The starting design is a 74-residue minibinder that lays its first helix, and the loop after it, across a largely hydrophobic surface of 3-oxoacyl-ACP reductase from Pseudomonadota.

Target sequence: MRLKDKVAIVVGAGQSPGEGMGNGRATALTFAREGAKVLCVDHHLESAQETVAMIAVTNGIAAAFKADVTKTADIKAMVKEAQSRWGRIDVLHNNVGVSLSGGDAELLVPTFLGT

Starting binder: DDDDDDDDDDAARRSRRIFLKQVLIAVAMGMMKPNEELFKKHRDEIKQLAKEYGEEISSDVDPEFFPELEELLQ

Here is the predicted structure of the unmutated complex.
């Protein structure tokens, strides 16, 4: 497991109604399969809870957290939640989900994976 | 109409700014190590975010990480 004992925050870990599996949910599932403890953050708590339930089916470790990440207070609360649960943050993943150019464009995602 | 950012491809710019703010806050709270390449690549934007939200952020800052954060933003 490439992420054993790592702690990851995945923002946008839920899924909008009527869409297929979102990149954030897929990322959270992948991180949990690789051994990470995943804080599944979404502005809709119920959607994040679904992702947590999916992770639990495969014996992964995750928790749901409601946050509006456009608000500084919610970002602070999200960081404090990861601290309270697992004491560290090794990965922060934010799926931007927006294509700015043709199919080759990379989303601006930091290189914090595997710190 | 003053600003067409919402109608253009500014969604990625907004998402990047939100992400950098999350990283800044996590680093400032002592919960995440700063990535030097990321901070150098986005230094001006991270400095602007620190100025805009500094008082809001500073209430939870780990004092041990303040000098390191300032060094990276020089």
């Amino acid at each position: 497991m490439r992420l054993k004992d790592k702690v990851a925050i995945v923002v946008g870990a839920g899924q909008s109604p009527g869409e297929g599996m979102g990149n954030g949910r897929a990322t959270a599932l992948t991180f949990a399969r690789e051994g990470a403890k995943v804080l599944c953050v979404d502005h809709h708590l119920e959607s994040a809870q679904e992702t947590v339930a999916m992770i639990a089916v495969t014996n992964g470790i995750a928790a749901a957290f409601k946050a509006d990440v456009t608000k500084t207070a919610d970002i602070k609360a999200m960081v404090k939640e990861a601290q309270s649960r697992w004491g560290r943050i090794d990965v922060l993943h934010n799926n931007v989900g927006v294509s700015l150019s043709g199919g080759d464009a990379e989303l601006l995602v930091p290189t914090f994976l595997g710190t | 109409d003053d600003d067409d950012d919402d109608d253009d491809d500014d969604a990625a710019r907004r998402s990047r700014r939100i992400f950098l703010k999350q990283v800044l806050i996590a680093v400032a709270m002592g919960m995440m190590k700063p990535n030097e390449e990321l901070f150098k690549k986005h230094r001006d934007e991270i400095k602007q975010l620190a100025k805009e939200y500094g008082e809001e952020i500073s209430s939870d800052v780990d004092p041990e990480f303040f000098p390191e954060l300032e060094e990276l933003l020089q």

On that helix, the binder's F19 rests against target L92, N94 and P110, while Q22, I25 and M29 follow the target helix bearing I75 and V79. In the loop, binder M31 forms a backbone hydrogen bond with target I89. Farther along, binder D60 makes salt bridges with target K76 and K80.

All structures and binding outcomes here are computed, not measured. Each candidate makes one or two swaps in the incumbent, the best binder so far, and is compared with it.

## Candidate 1: position 56

Swapping E to R at position 56 has no appreciable effect on predicted binding. The glutamate touches target T72 and hydrogen-bonds through its backbone to K76, whereas arginine only grazes both. New contacts on the first helix, including a hydrogen bond from binder Q22 to target N94, may compensate. The starting design remains the incumbent.

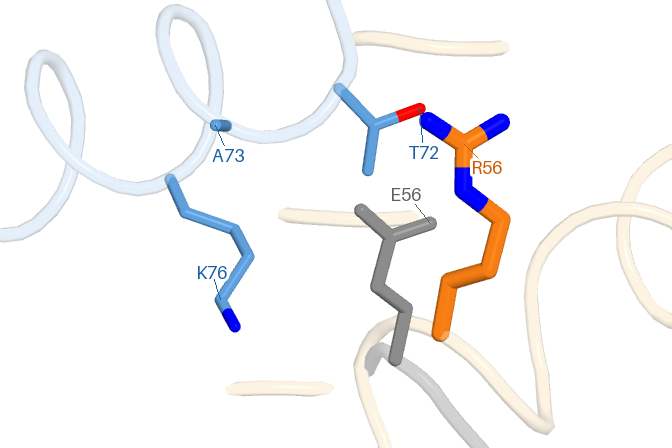
E to R at position 56 near target T72 and K76, with the old side chain gray, the new one orange and target residues blue. These views use one predicted model apiece and draw its polar contacts as dashes; the text follows the consensus of the predictions, so the two can differ.

## Candidate 2: position 9

With D to N at position 9, the modelled interaction is undisturbed. Neither residue makes lasting contact with the target, which probably explains why the lost charge matters little. The swap is not kept.

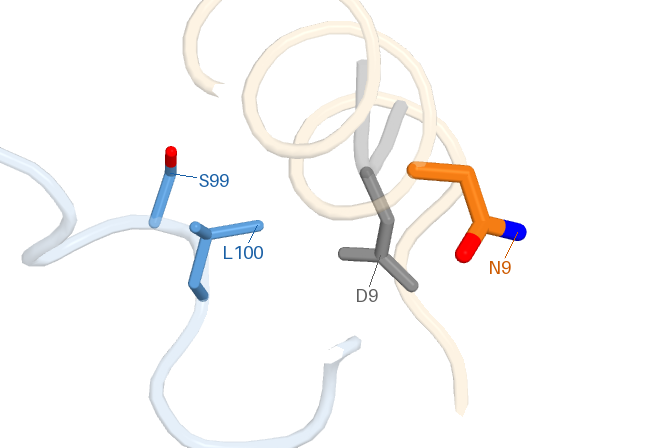
D to N at position 9, with target S99 and L100.

## Candidate 3: positions 19 and 29

Swapping F to I at position 19 and M to F at position 29 leaves the binder about equally potent in prediction. Isoleucine retains target N94 but loses L92 and P110, while the new phenylalanine covers K76, V79 and K80 as methionine does. Both sites stay hydrophobic, though a loss at one could mask a gain at the other. The incumbent stands.

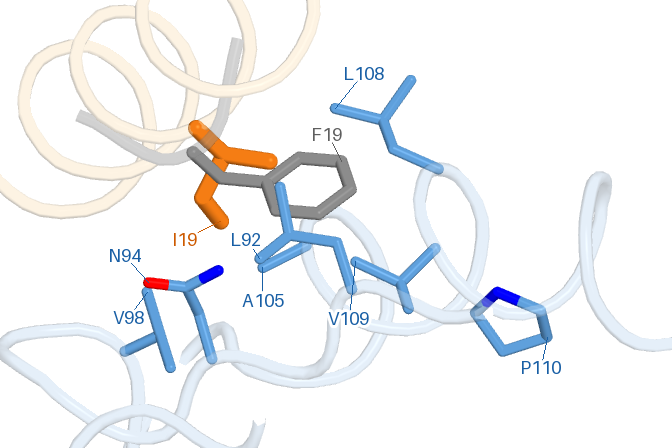
F to I at position 19, with target L92, N94 and P110.

## Candidate 4: positions 16 and 22

The model gives impaired binding for R to M at position 16 with Q to Y at position 22. Position 16 stays off the interface. Glutamine touches target I75 and M78; tyrosine reaches V11, V69, I75, L92 and N94, and the binder moves. The rigid ring may fit poorly despite its wider reach, although it is not tested alone. Both swaps are dropped.

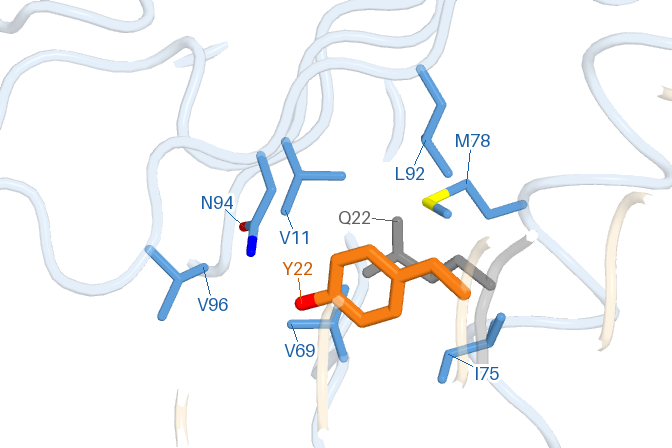
Q to Y at position 22, with target V11, V69, I75, L92 and N94.

## Candidate 5: positions 26 and 32

The candidate with A to I at position 26 and M to G at position 32 is expected to bind far less tightly. It cannot be placed reliably on the target, so its contacts are unknown. Isoleucine might crowd target V79 and I89, which alanine just brushes, while glycine removes a side chain that covers I89, V91, L92 and F112. Either could be responsible, and neither is kept.

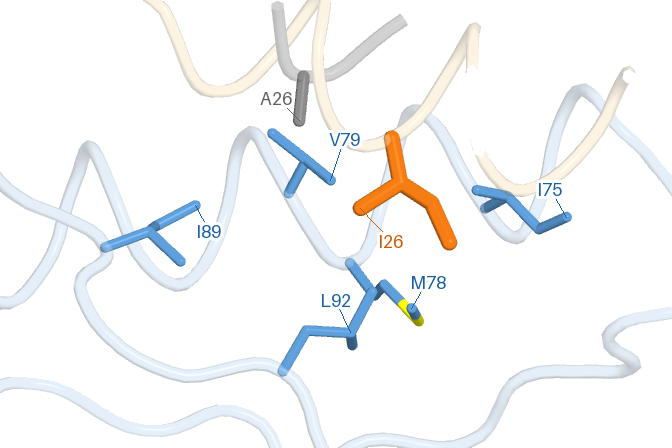
A to I at position 26, with target V79, I89 and L92.

## Candidate 6: position 21

Swapping K to E at position 21 makes little difference to predicted binding. The binder settles differently, but glutamate, like lysine, hydrogen-bonds to target T72 and touches I75. A threonine hydroxyl can donate or accept a hydrogen bond, which may be why either charge serves. The incumbent stays.

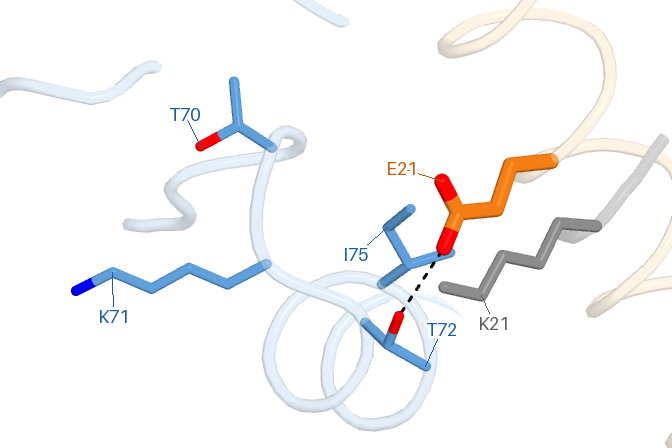
K to E at position 21, with target T72 and I75.

## Candidate 7: position 16

After R to F at position 16, the computed interaction is essentially unchanged. The binder's placement alters, yet the ring finds no stable partner on the target, just as arginine finds none. Added hydrophobicity seems to offer nothing here, and the swap is set aside.

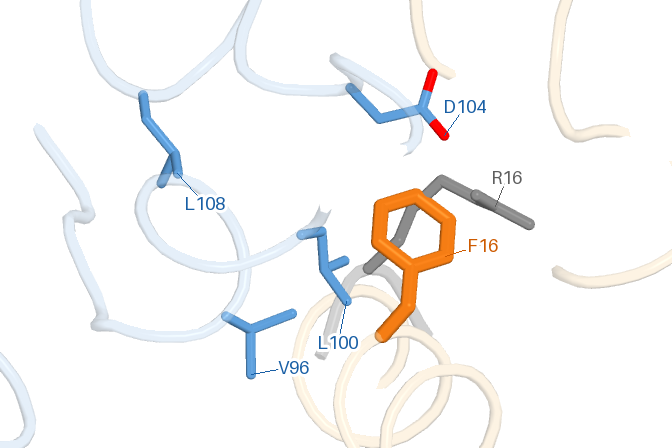
R to F at position 16, with target V96, L100 and L108.

## Candidate 8: positions 25 and 26

Swapping I to V at position 25 and A to S at position 26 yields a binder predicted to be about as potent as the incumbent. Valine preserves the contacts with target I75 and K76, and serine, like alanine, only skims V79. These modest size changes appear tolerated together, but are not adopted.

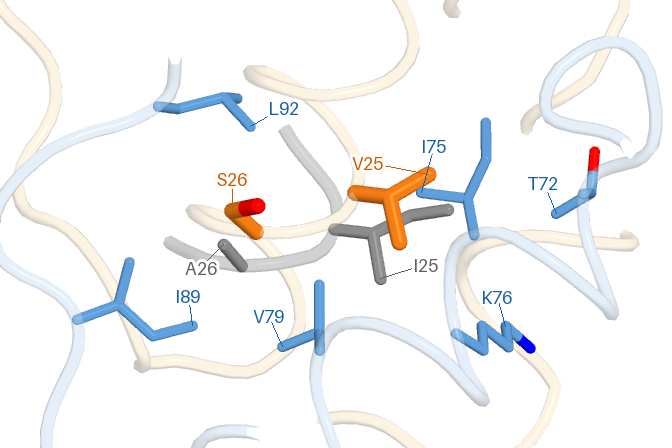
I to V at position 25 and A to S at position 26, with target I75, K76 and V79.

## Candidate 9: position 15

For S to A at position 15, the model indicates improved binding. Serine lies against target V96, whereas alanine meets G97. Binder I18 moves from target V69 to V96, and Q22 gains V69 and a hydrogen bond to N94. Alanine favors a helix and has no hydroxyl to bury, which plausibly suits this nonpolar loop. This candidate becomes the incumbent.

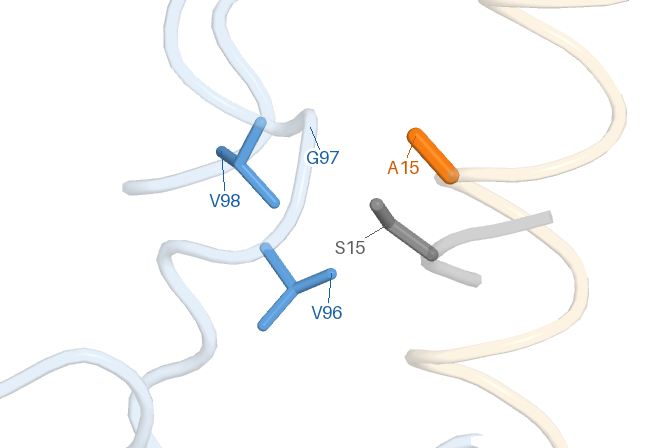
S to A at position 15, with target V96, G97 and V98.

## Candidate 10: position 19

Taken alone, F to N at position 19 is predicted to make the binder hold much less tightly. Both residues touch target N94, but the binder shifts, losing the I18 contact with target V96 and the Q22 hydrogen bond to N94. Since isoleucine is tolerated in candidate 3, hydrophobic character probably matters more than the ring itself. F19 stays.

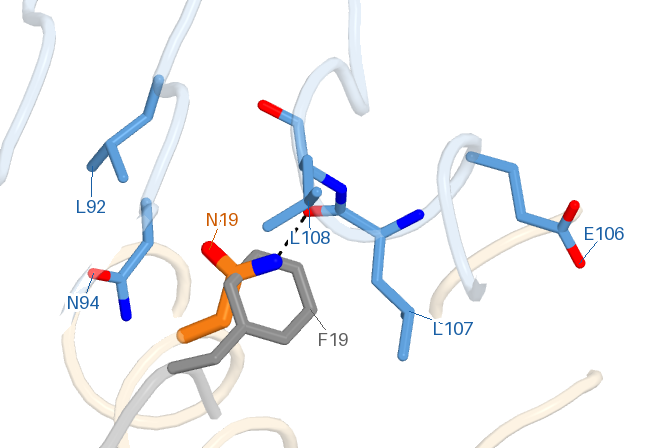
F to N at position 19, with target L92, N94 and L108.

## Candidate 11: position 31

Swapping M to W at position 31 sharply weakens predicted binding. Tryptophan keeps target Q83 and I89, backbone hydrogen bond included, but loses V79 and R88. Binder Q22 also loses its hold on target V69 and N94, suggesting that the bulky ring disturbs the seating of the first helix. The swap is discarded.

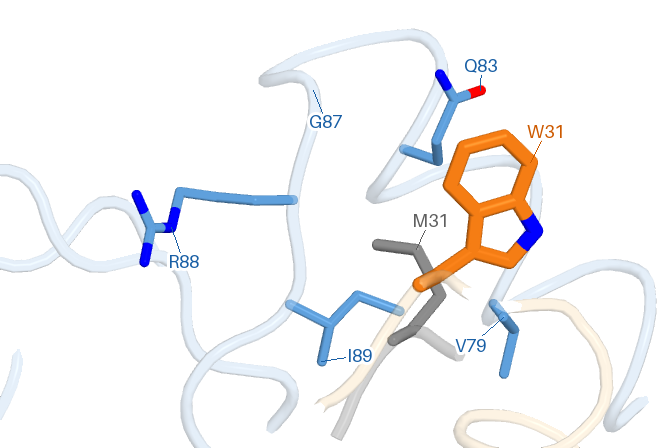
M to W at position 31, with target V79, Q83, R88 and I89.

## Candidate 12: positions 31 and 60

With M to L at position 31 and D to G at position 60, the modelled interaction is severely undermined. Leucine still touches target V79, Q83 and I89, but loses R88 and the backbone bond to I89. Glycine gives up the salt bridges to target K76 and K80. The two losses cannot be weighed separately, and the incumbent holds.

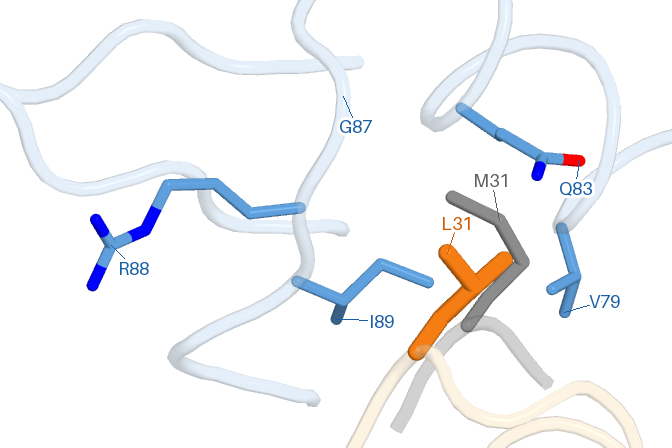
M to L at position 31, with target V79, Q83, R88 and I89.

## Candidate 13: positions 15 and 56

Swapping A to S at position 15 and E to K at position 56 renders the binder far less potent in prediction. Serine touches target V98 instead of G97, undoing the swap of candidate 9. Lysine loses glutamate's hydrogen bonds to target T72 and K76. Charge repulsion is possible, but arginine is tolerated here in candidate 1, so charge alone is an uncertain explanation. Neither swap is retained.

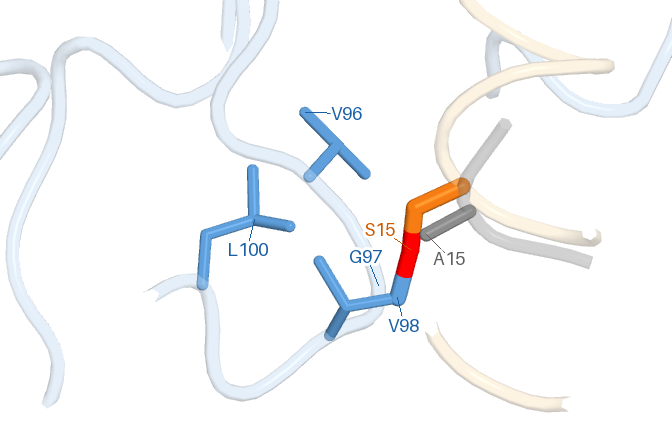
A to S at position 15, with target V96, G97 and V98.

## Candidate 14: positions 22 and 31

The model returns improved binding for Q to M at position 22 with M to A at position 31. Methionine gives up the hydrogen bond to target N94 but lies against it, adds V11, and keeps V69, I75, M78 and L92. Its flexible, nonpolar chain may fit this pocket better than glutamine or tyrosine.

Alanine retains target Q83, I89 and the backbone bond. Like tryptophan, it loses V79 and R88, which points to bulk as the likelier problem in candidate 11. Neither swap can be credited alone, and both enter the new incumbent.

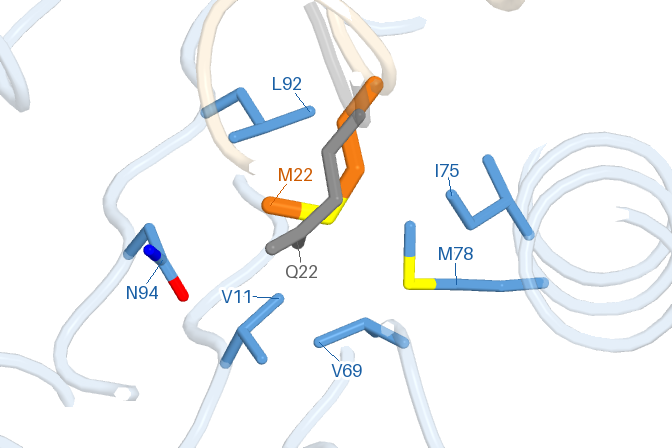
Q to M at position 22, with target V11, V69, I75, M78, L92 and N94.

## Candidate 15: position 33

On its own, K to R at position 33 is expected to loosen binding. Lysine only grazes target T115, and arginine has no lasting contact. Binder M22 loses target L92 and binder I57 loses K76, but the local contacts do not explain why. K33 stays.

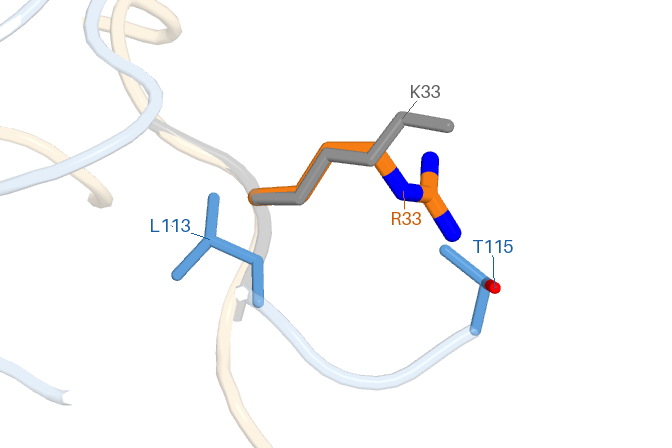
K to R at position 33, with target L113 and T115.

## Candidate 16: positions 35 and 67

Swapping N to D at position 35 and P to E at position 67 weakens predicted binding. Asparagine hydrogen-bonds to target T111, whereas aspartate, whose side chain cannot normally donate a hydrogen bond, scarcely reaches it. Position 67 is away from the interface before and after, though it could act through the fold. The pair is dropped.

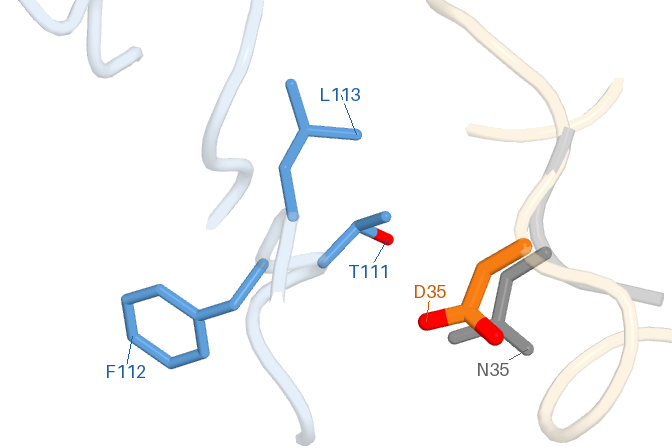
N to D at position 35, with target T111 and F112.

## Candidate 17: position 60

Owing to D to P at position 60, the computed interaction is greatly undermined. Proline loses both salt bridges to target K76 and K80 and may also constrain the loop. Together with candidate 12, this suggests that the acidic side chain matters. D60 is retained.

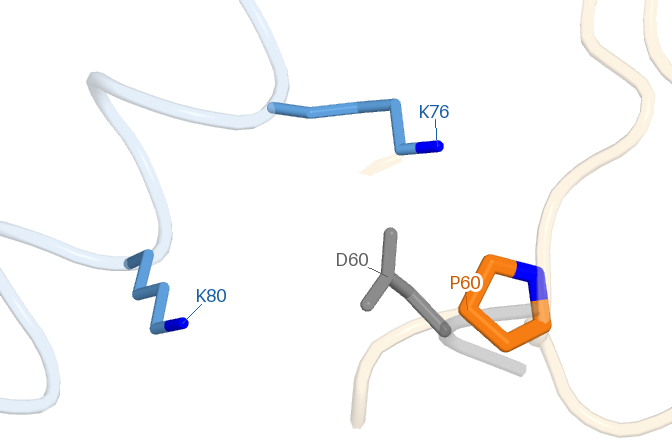
D to P at position 60, with target K76 and K80.

## The resulting design

The best design overall is candidate 14, carrying S to A at position 15, Q to M at position 22 and M to A at position 31. Its interface is modelled with confidence, and it is predicted to bind far better than the start.

Final binder: DDDDDDDDDDAARRARRIFLKMVLIAVAMGAMKPNEELFKKHRDEIKQLAKEYGEEISSDVDPEFFPELEELLQ

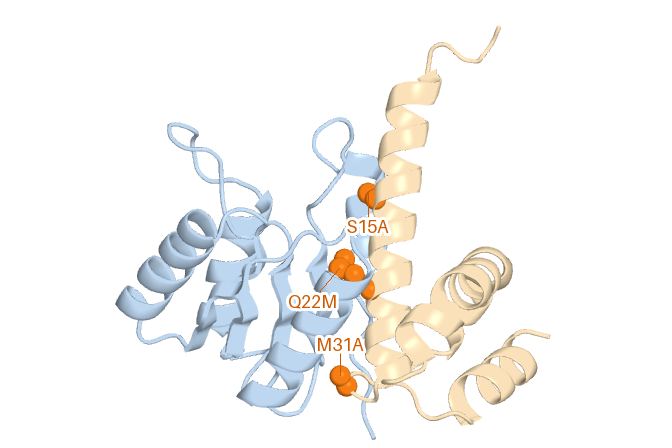
The final complex, with the target pale blue, the binder pale orange and side chains that differ from the start as orange spheres.

The predictions favor a hydrophobic helix face with carefully sized side chains: alanine at binder position 15 beside target G97, a large nonpolar residue at 19 near L92 and N94, and methionine at 22 in the pocket around V69, I75 and M78. Nonpolar residues at binder positions 25, 29 and 32 continue that surface. Alanine at 31, tested only alongside M22, preserves the backbone bond to target I89.

Around this core, they favor aspartate at binder position 60 for target K76 and K80, asparagine at 35 for T111, and lysine over arginine at 33. Binder positions 9, 16 and 21 appear more forgiving. The predictions argue against a small polar residue at 19, bulky rings at 31 and probably 22, enlarging 26 while stripping 32, and giving up the salt bridges at 60.